Design review of a minibinder against a bacterial AtuA-like ferredoxin-fold protein

The target is a bacterial protein containing an AtuA-like ferredoxin-fold domain, and the sequence used here may cover just one domain of it. The binding site lies mainly on its beta strands, taking in nearby loops and a short stretch of helix. The binder is a 94-residue helical miniprotein. All structures and outcomes here are computed rather than measured, with changes in binding reflecting how a structure prediction model rates each variant's interface.

Target sequence: MKLWEIAHSRTGDKGNISNVSLIAYDAKDFEMLKEKVTPERVKEHFKGMVHGDVVRYELPNIHALNFVMYAALGGGVTRSLSVDMHGKGLSSYLLDMEI

Starting binder: QESLSLMDAFEKDPEIVLEIFQTIYGYIEDLSRREDNLEETIKILRNAIDYLEQFREKAENDEKYRSAVEEIDEILEEFRRLLEKVEERRRRRQ

A model of the two together, with the target as the first chain:
């Protein structure tokens, strides 16, 4: 099952730090997101694109997780995103994770 | 694995937490345009505002965080304006 089937994602940037929200469409799915989408899985999923730490924040009252990604290599996560130059980025890439 | 409660995160790095809420605002704004779940959008907006009000209470009562109050108020104004807009839309559909 792909994350885009049960969640939405949005990315924000400030300098070399990116934050990526993962928000369950339905509150019942939030605990599954918490259990399955760990900082370690996210870091491995972005291997080659994100070289710094990934820190997960929990926002249970809005059924969301947020992953703050510290870029380490050559201009950060935003500048290393060659995956989609047409508006796709970290959010689309995260949502493609199989759980 | 390391996950932080949102209040713990605010205490460690208020600037990052406020940036997260600006990202969340964008999500909620997009959700509000779908119009097929205005009740859920209102609920999410109210819960997000509650988080921000808790941050504001902490920041206004603790010198360490007092500099964040103005930014929190700016973000709160955006969320409250969106809530009012969505609530008005709901009333017009009823």
């Amino acid at each position: 099952m792909k994350l885009w089937e049960i969640a939405h994602s949005r990315t924000g940037d400030k300098g070399n730090i990116s934050n990526v929200s993962l928000i369950a469409y339905d509150a019942k799915d939030f605990e599954m997101l918490k259990e399955k989408v760990t900082p370690e899985r996210v870091k491995e999923h972005f291997k080659g694109m994100v070289h710094g730490d990934v820190v997960r924040y929990e926002l249970p009252n809005i059924h969301a997780l947020n992953f703050v990604m510290y870029a380490a290599l050559g201009g950060g996560v935003t500048r290393s995103l060659s995956v989609d130059m047409h508006g796709k980025g970290l959010s689309s890439y995260l949502l493609d994770m199989e759980i | 694995q390391e996950s932080l409660s949102l209040m713990d995160a605010f205490e460690k790095d208020p600037e990052i937490v406020l940036e997260i809420f600006q990202t969340i605002y964008g999500y909620i704004e997009d959700l509000s345009r779908r119009e097929d779940n205005l009740e859920e959008t209102i609920k999410i907006l109210r819960n997000a505002i509650d988080y921000l009000e808790q941050f504001r209470e902490k920041a206004e009562n603790d010198e360490k965080y007092r500099s964040a109050v103005e930014e929190i108020d700016e973000i709160l104004e955006e969320f409250r304006r969106l809530l009012e807009k969505v609530e008005e839309r709901r009333r017009r559909r009823q």

The starting binder lays its N-terminal loop along the target strand running from Arg56 to Glu58, and its first helix meets target Tyr57 and Leu59. Its second helix crosses the sheet near target Lys14, Asn19, Arg10 and His8, while its third lies by target Asn61 and Ile62. This design is the first lead, and each mutant is built on and compared with the current lead.

S3V replaces a serine in the binder's N-terminal loop that hydrogen bonds to target Arg56 and Glu58. The substitution is predicted to make the binder bind no differently, and it is not kept. Valine gives up the hydrogen bonds but rests against both residues and target Pro39, so the added packing may offset the loss.

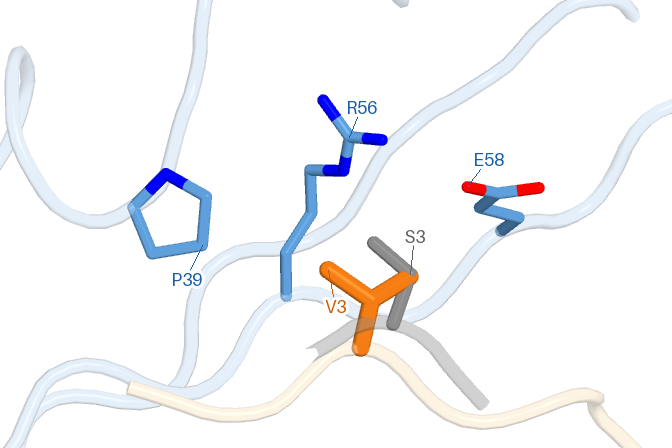
S3V near target Pro39, Arg56 and Glu58, with the old side chain in gray, the new one in orange and target residues in blue. Each close-up shows one of several predicted models, with close polar atoms joined by dashes; only those that persist from model to model count as bonds in the text.

E40Y changes a glutamate in the binder's third helix that only grazes target His63. For this binder, it is computed to be binding-neutral, and Glu40 stays. The tyrosine lies against His63 and hydrogen bonds to it, but this contact at the margin of the site seems to add little.

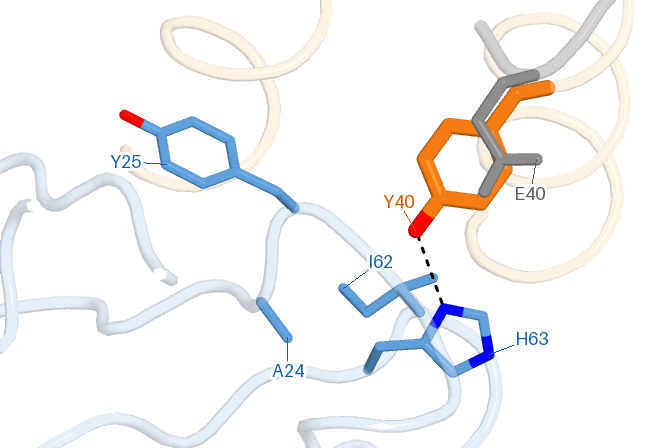
E40Y with target Ala24, Tyr25, Ile62 and His63.

L31M alters a second-helix leucine that has no lasting contact with the target. The model's output is unaltered binding, so the lead stands. Methionine does not reach the target either, which probably explains the indifference.

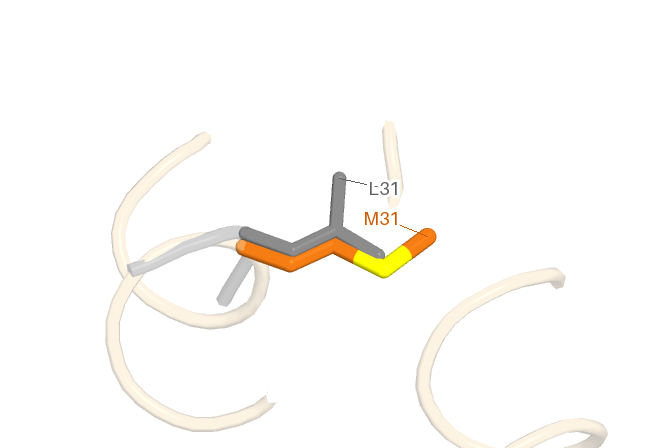
L31M, with no target residue near enough to draw.

E2L+T23I+Y51W changes three parts of the binder. Glu2 brushes target Pro39 and Arg56, Thr23 touches Arg10 and Thr11 and hydrogen bonds to Asn19, and Tyr51 lies against Leu59 and Asn61, bonding to the latter's backbone. This mutant is predicted to engage the target far less tightly than the current lead and is dropped. Ile23 touches target Gly12 and Asn19 without the hydrogen bond, and neither Leu2 nor Trp51 holds a contact. Binder Leu6 and Phe21 also leave target Leu59, although Ile24 reaches it. The helices may have shifted, but no single substitution can be blamed.

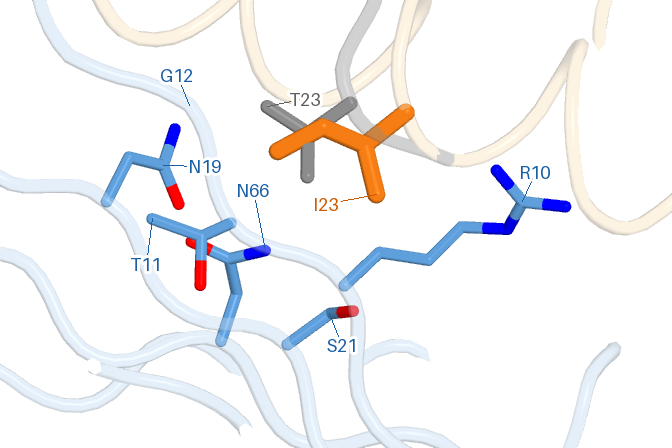
T23I with target Arg10, Thr11, Gly12, Asn19, Ser21 and Asn66.

E15D shortens a second-helix glutamate that forms a salt bridge with target Lys14. When it is introduced, predicted binding is essentially unchanged, and Glu15 is retained. The aspartate hardly reaches the lysine, suggesting that this bridge is dispensable, perhaps because binder Glu19 also pairs with Lys14.

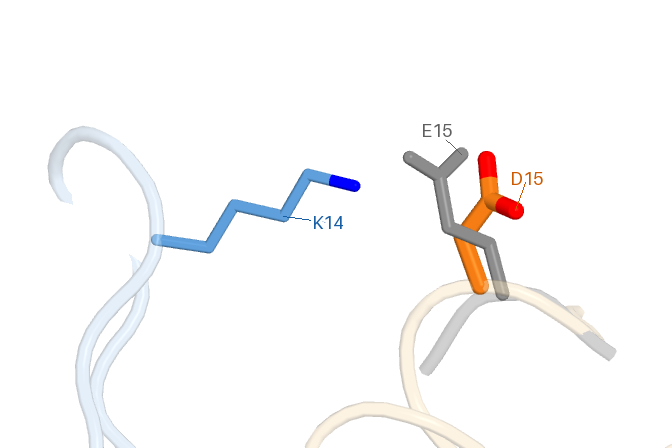
E15D beside target Lys14.

E19M+I20L+G26A falls entirely within the binder's second helix. Glu19 pairs with target Lys14, Ile20 sits among Asn19, Tyr57, Asn66 and Val68, and Gly26 skims Arg10. The combination is expected to make the binder bind worse and is set aside. Met19 touches target Asp13, Lys14 and Asn19 but cannot form a salt bridge, Leu20 loses Val68, and Ala26 meets Arg10. Farther off, binder Tyr51 loses its hydrogen bond to the target's Asn61 backbone. Either lost polar contact could matter, though the three substitutions cannot be separated.

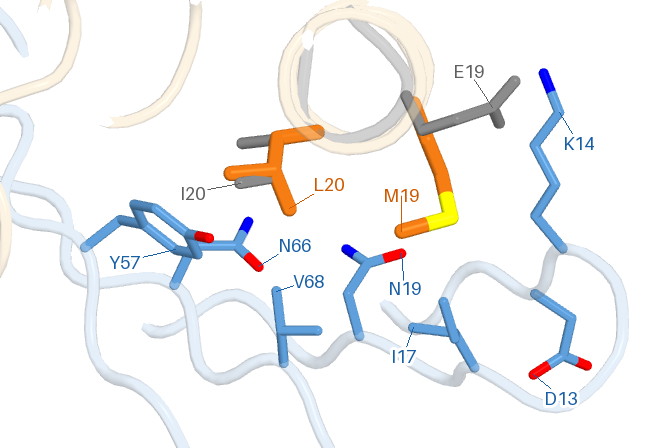
I20L and E19M with target Asp13, Lys14, Ile17, Asn19, Tyr57, Asn66 and Val68.

D30E lengthens the binder aspartate that forms a salt bridge with target Arg10. It is modelled as binding-neutral and is not adopted. Glutamate makes the same bridge, presumably because the flexible arginine accommodates either length.

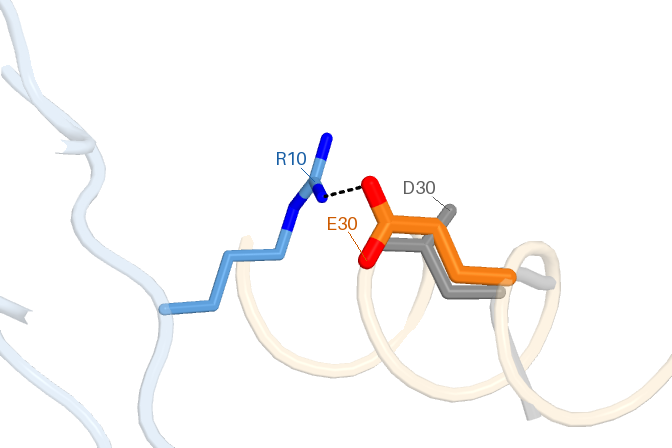
D30E beside target Arg10.

E2Y puts an aromatic ring in place of the binder's loop glutamate, which has only glancing contact with target Pro39 and Arg56. The prediction is unaltered binding, and Glu2 remains. Tyr2 lies against target Pro39, Asp53 and Val55 and makes a backbone hydrogen bond with Arg56. Extra contact from a potentially mobile chain end appears to be worth little.

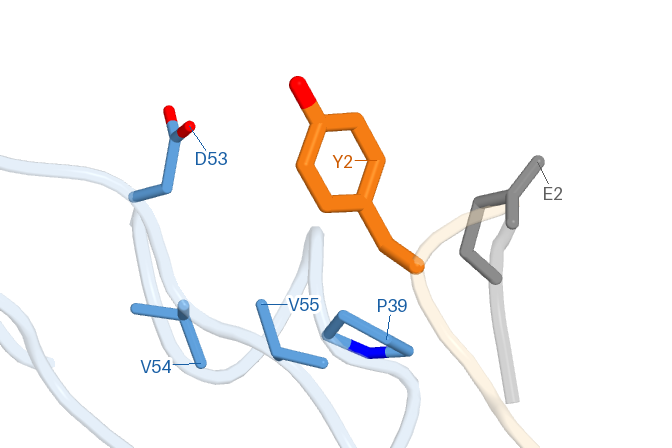
E2Y with target Pro39, Asp53, Val54 and Val55.

A9V enlarges an alanine in the binder's first helix that rests on target Tyr57. The mutant is predicted to engage the target less tightly than the current lead and is discarded. Valine still touches Tyr57, so the contacts do not explain the decline. Its branch at the beta carbon is awkward in a helix and may fit poorly against the ring.

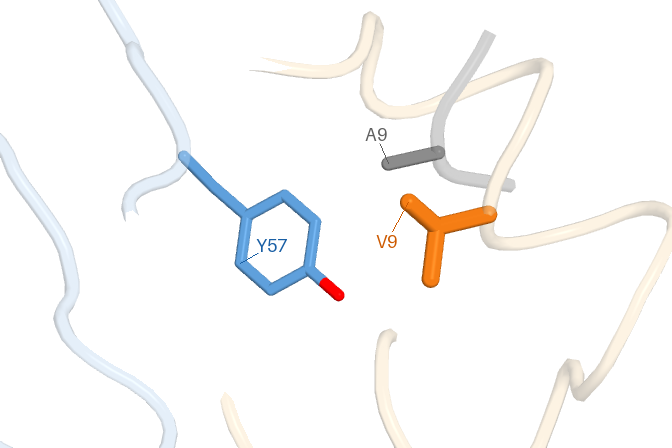
A9V against target Tyr57.

A9L places leucine at the same position, where the binder's alanine meets target Tyr57. With this substitution, predicted binding improves, and the mutant becomes the current lead. Leu9 contacts the same tyrosine, while binder Ile20 leaves target Tyr57 and Val68, and Glu19 shifts its packing from Lys14 to Asp13. Leucine suits a helix and branches farther from the backbone than valine, so it plausibly covers the ring without crowding it.

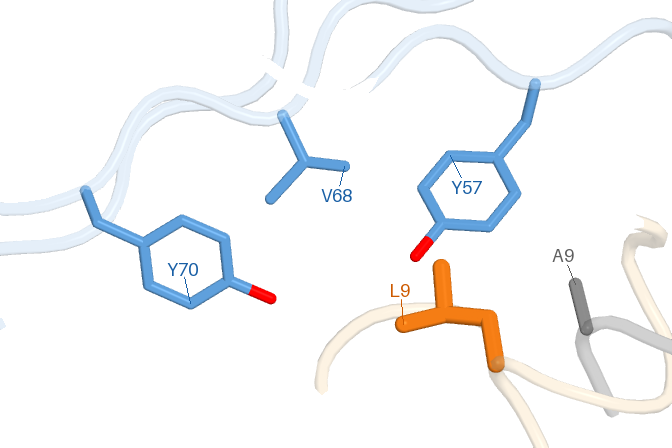
A9L with target Tyr57, Val68 and Tyr70.

E40Y is now made alongside Leu9, with binder Glu40 still only skirting target His63. It is predicted to make the binder bind no differently and is left out. The tyrosine again touches and hydrogen bonds to His63, so two backgrounds suggest that a ring here offers no advantage.

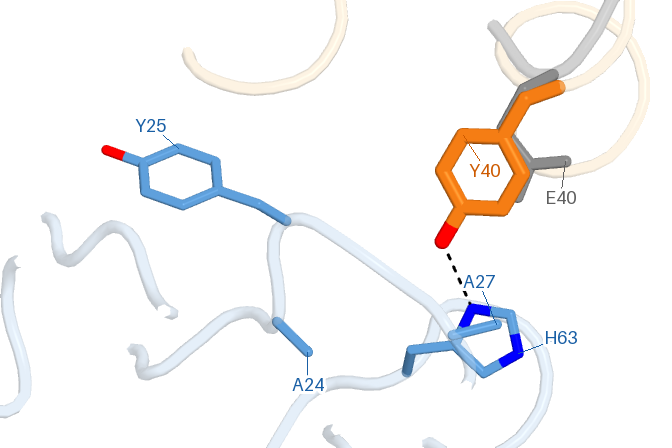
E40Y with target Ala24, Tyr25, Ala27 and His63.

L6I+I44L+Y51N alters the binder's first and third helices. Leu6 touches target Tyr57 and Leu59, Ile44 touches Ile62, and Tyr51 covers Leu59 and Asn61 while bonding to the Asn61 backbone. The set is computed to help binding, and all three substitutions enter the lead. Ile6 keeps target Leu59 and makes a backbone hydrogen bond with Glu58, Leu44 reaches both Ile62 and His63, and Asn51 hydrogen bonds to Asn61. Binder Asn47 also gains a hydrogen bond to Asn61. A closer fit along this strand and loop may be responsible, but the credit belongs to the group.

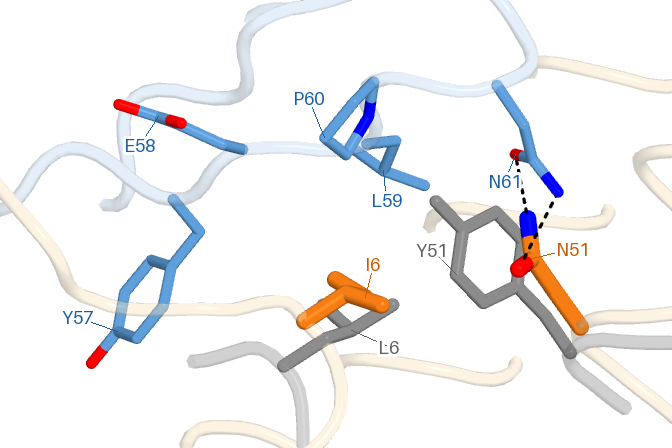
Y51N and L6I with target Tyr57, Glu58, Leu59, Pro60 and Asn61.

L9V shortens the binder leucine lying against target Tyr57. The model reports severely impaired binding, so Leu9 stays. Valine keeps the Tyr57 contact, and the surroundings rearrange, with binder Ile20 returning to Tyr57 and Ile16 leaving target Ile17. Valine has now fared worse than both alanine and leucine, which points to side-chain shape rather than size or hydrophobicity alone.

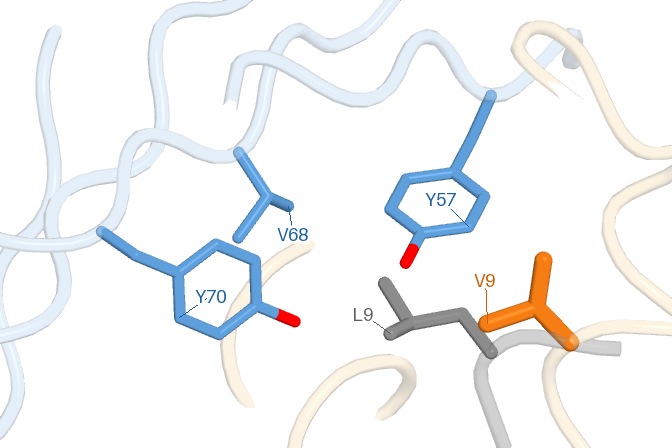
L9V with target Tyr57, Val68 and Tyr70.

T23Y replaces a second-helix threonine that, in the current lead, touches only target Arg10. This mutant is predicted to engage the target more tightly and becomes the lead. Tyr23 hydrogen bonds to target His8 and lies against His8, Arg10, Ser21 and Ile23. Binder Leu9 also reaches target Val68, while the salt bridge from binder Asp30 to Arg10 disappears. Tyrosine probably suits this partly polar patch because its ring spans the sheet and its hydroxyl can find a partner.

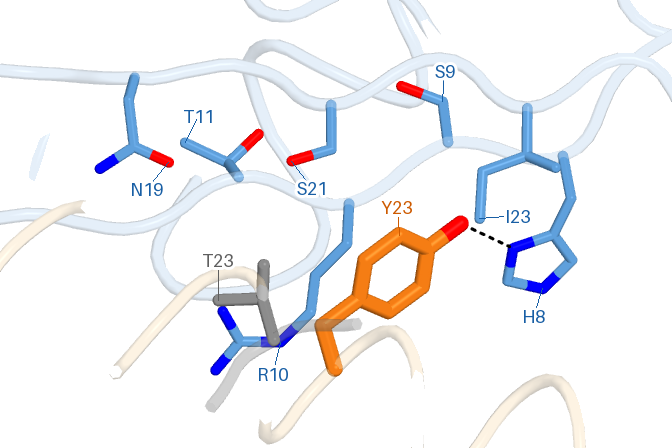
T23Y with target His8, Ser9, Arg10, Thr11, Asn19, Ser21 and Ile23.

Y27A removes the ring one helical turn along, where binder Tyr27 contacts target His8, Ile23 and Tyr25. When it is introduced, predicted binding is greatly weakened, and Tyr27 is retained. Alanine touches only target Arg10. Binder Tyr23 extends toward target Thr11 and Gly12, and Leu9 loses Val68. The ring at position 27 likely both covers the sheet and holds the helix in place.

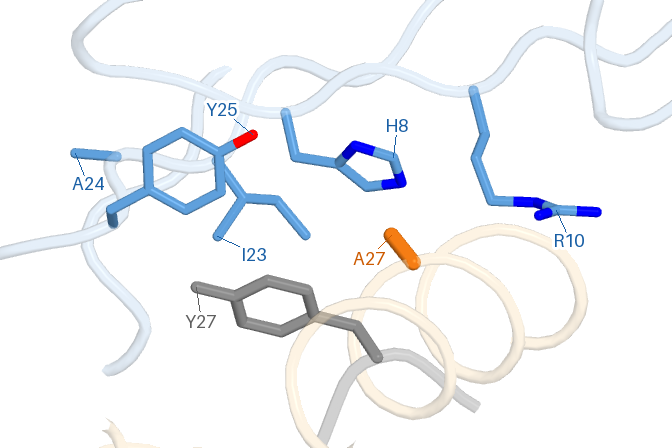
Y27A with target His8, Arg10, Ile23, Ala24 and Tyr25.

I20L+L44F+N51L changes binder Ile20, which now touches target Asn66, along with Leu44, which meets Ile62 and His63, and Asn51, which hydrogen bonds to Asn61. Together they are predicted to make the binder bind no differently, and the lead is unchanged. Leu20 adds target Leu59, Phe44 keeps the same partners, and Leu51 loses the hydrogen bond and merely brushes Leu59. These positions may be tolerant, or gains and losses may cancel.

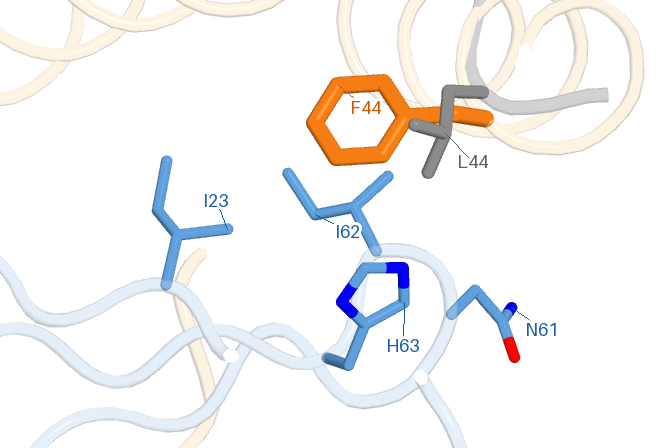
L44F with target Ile23, Asn61, Ile62 and His63.

The best design overall carries L6I+A9L+T23Y+I44L+Y51N. It is predicted to bind far better than the starting binder, and its interface is modelled with confidence.

Final binder: QESLSIMDLFEKDPEIVLEIFQYIYGYIEDLSRREDNLEETIKLLRNAIDNLEQFREKAENDEKYRSAVEEIDEILEEFRRLLEKVEERRRRRQ

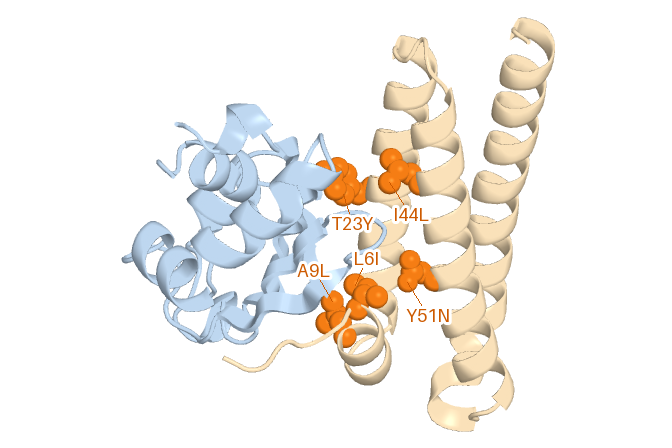
The whole final complex, with the target in pale blue, the binder in pale orange and side chains that differ from the start as orange spheres.

Against this target, the predictions favor a binder that covers two patches of the sheet. One, around target Tyr57 and Val68, favors leucine at binder position 9. The other, around target His8 and Ile23, favors tyrosine at binder positions 23 and 27, the first supplying a hydrogen bond as well as a ring. These three positions have the clearest support from single substitutions.

Between and beside the patches, the favored design pairs its backbone with target Glu58, sets Ile6 and Phe21 against Leu59, places Ile24 and Leu44 on Ile62, and offers Asn47 and Asn51 to Asn61. The evidence for these choices is weaker, since they were changed only in groups or not at all. The predictions argue against valine at position 9, against cutting Tyr27 back to alanine, and against the combinations E2L+T23I+Y51W and E19M+I20L+G26A. They show no gain from the extra contacts tried at binder positions 2, 3 and 40, or from changing the length of the acidic side chains at 15 and 30.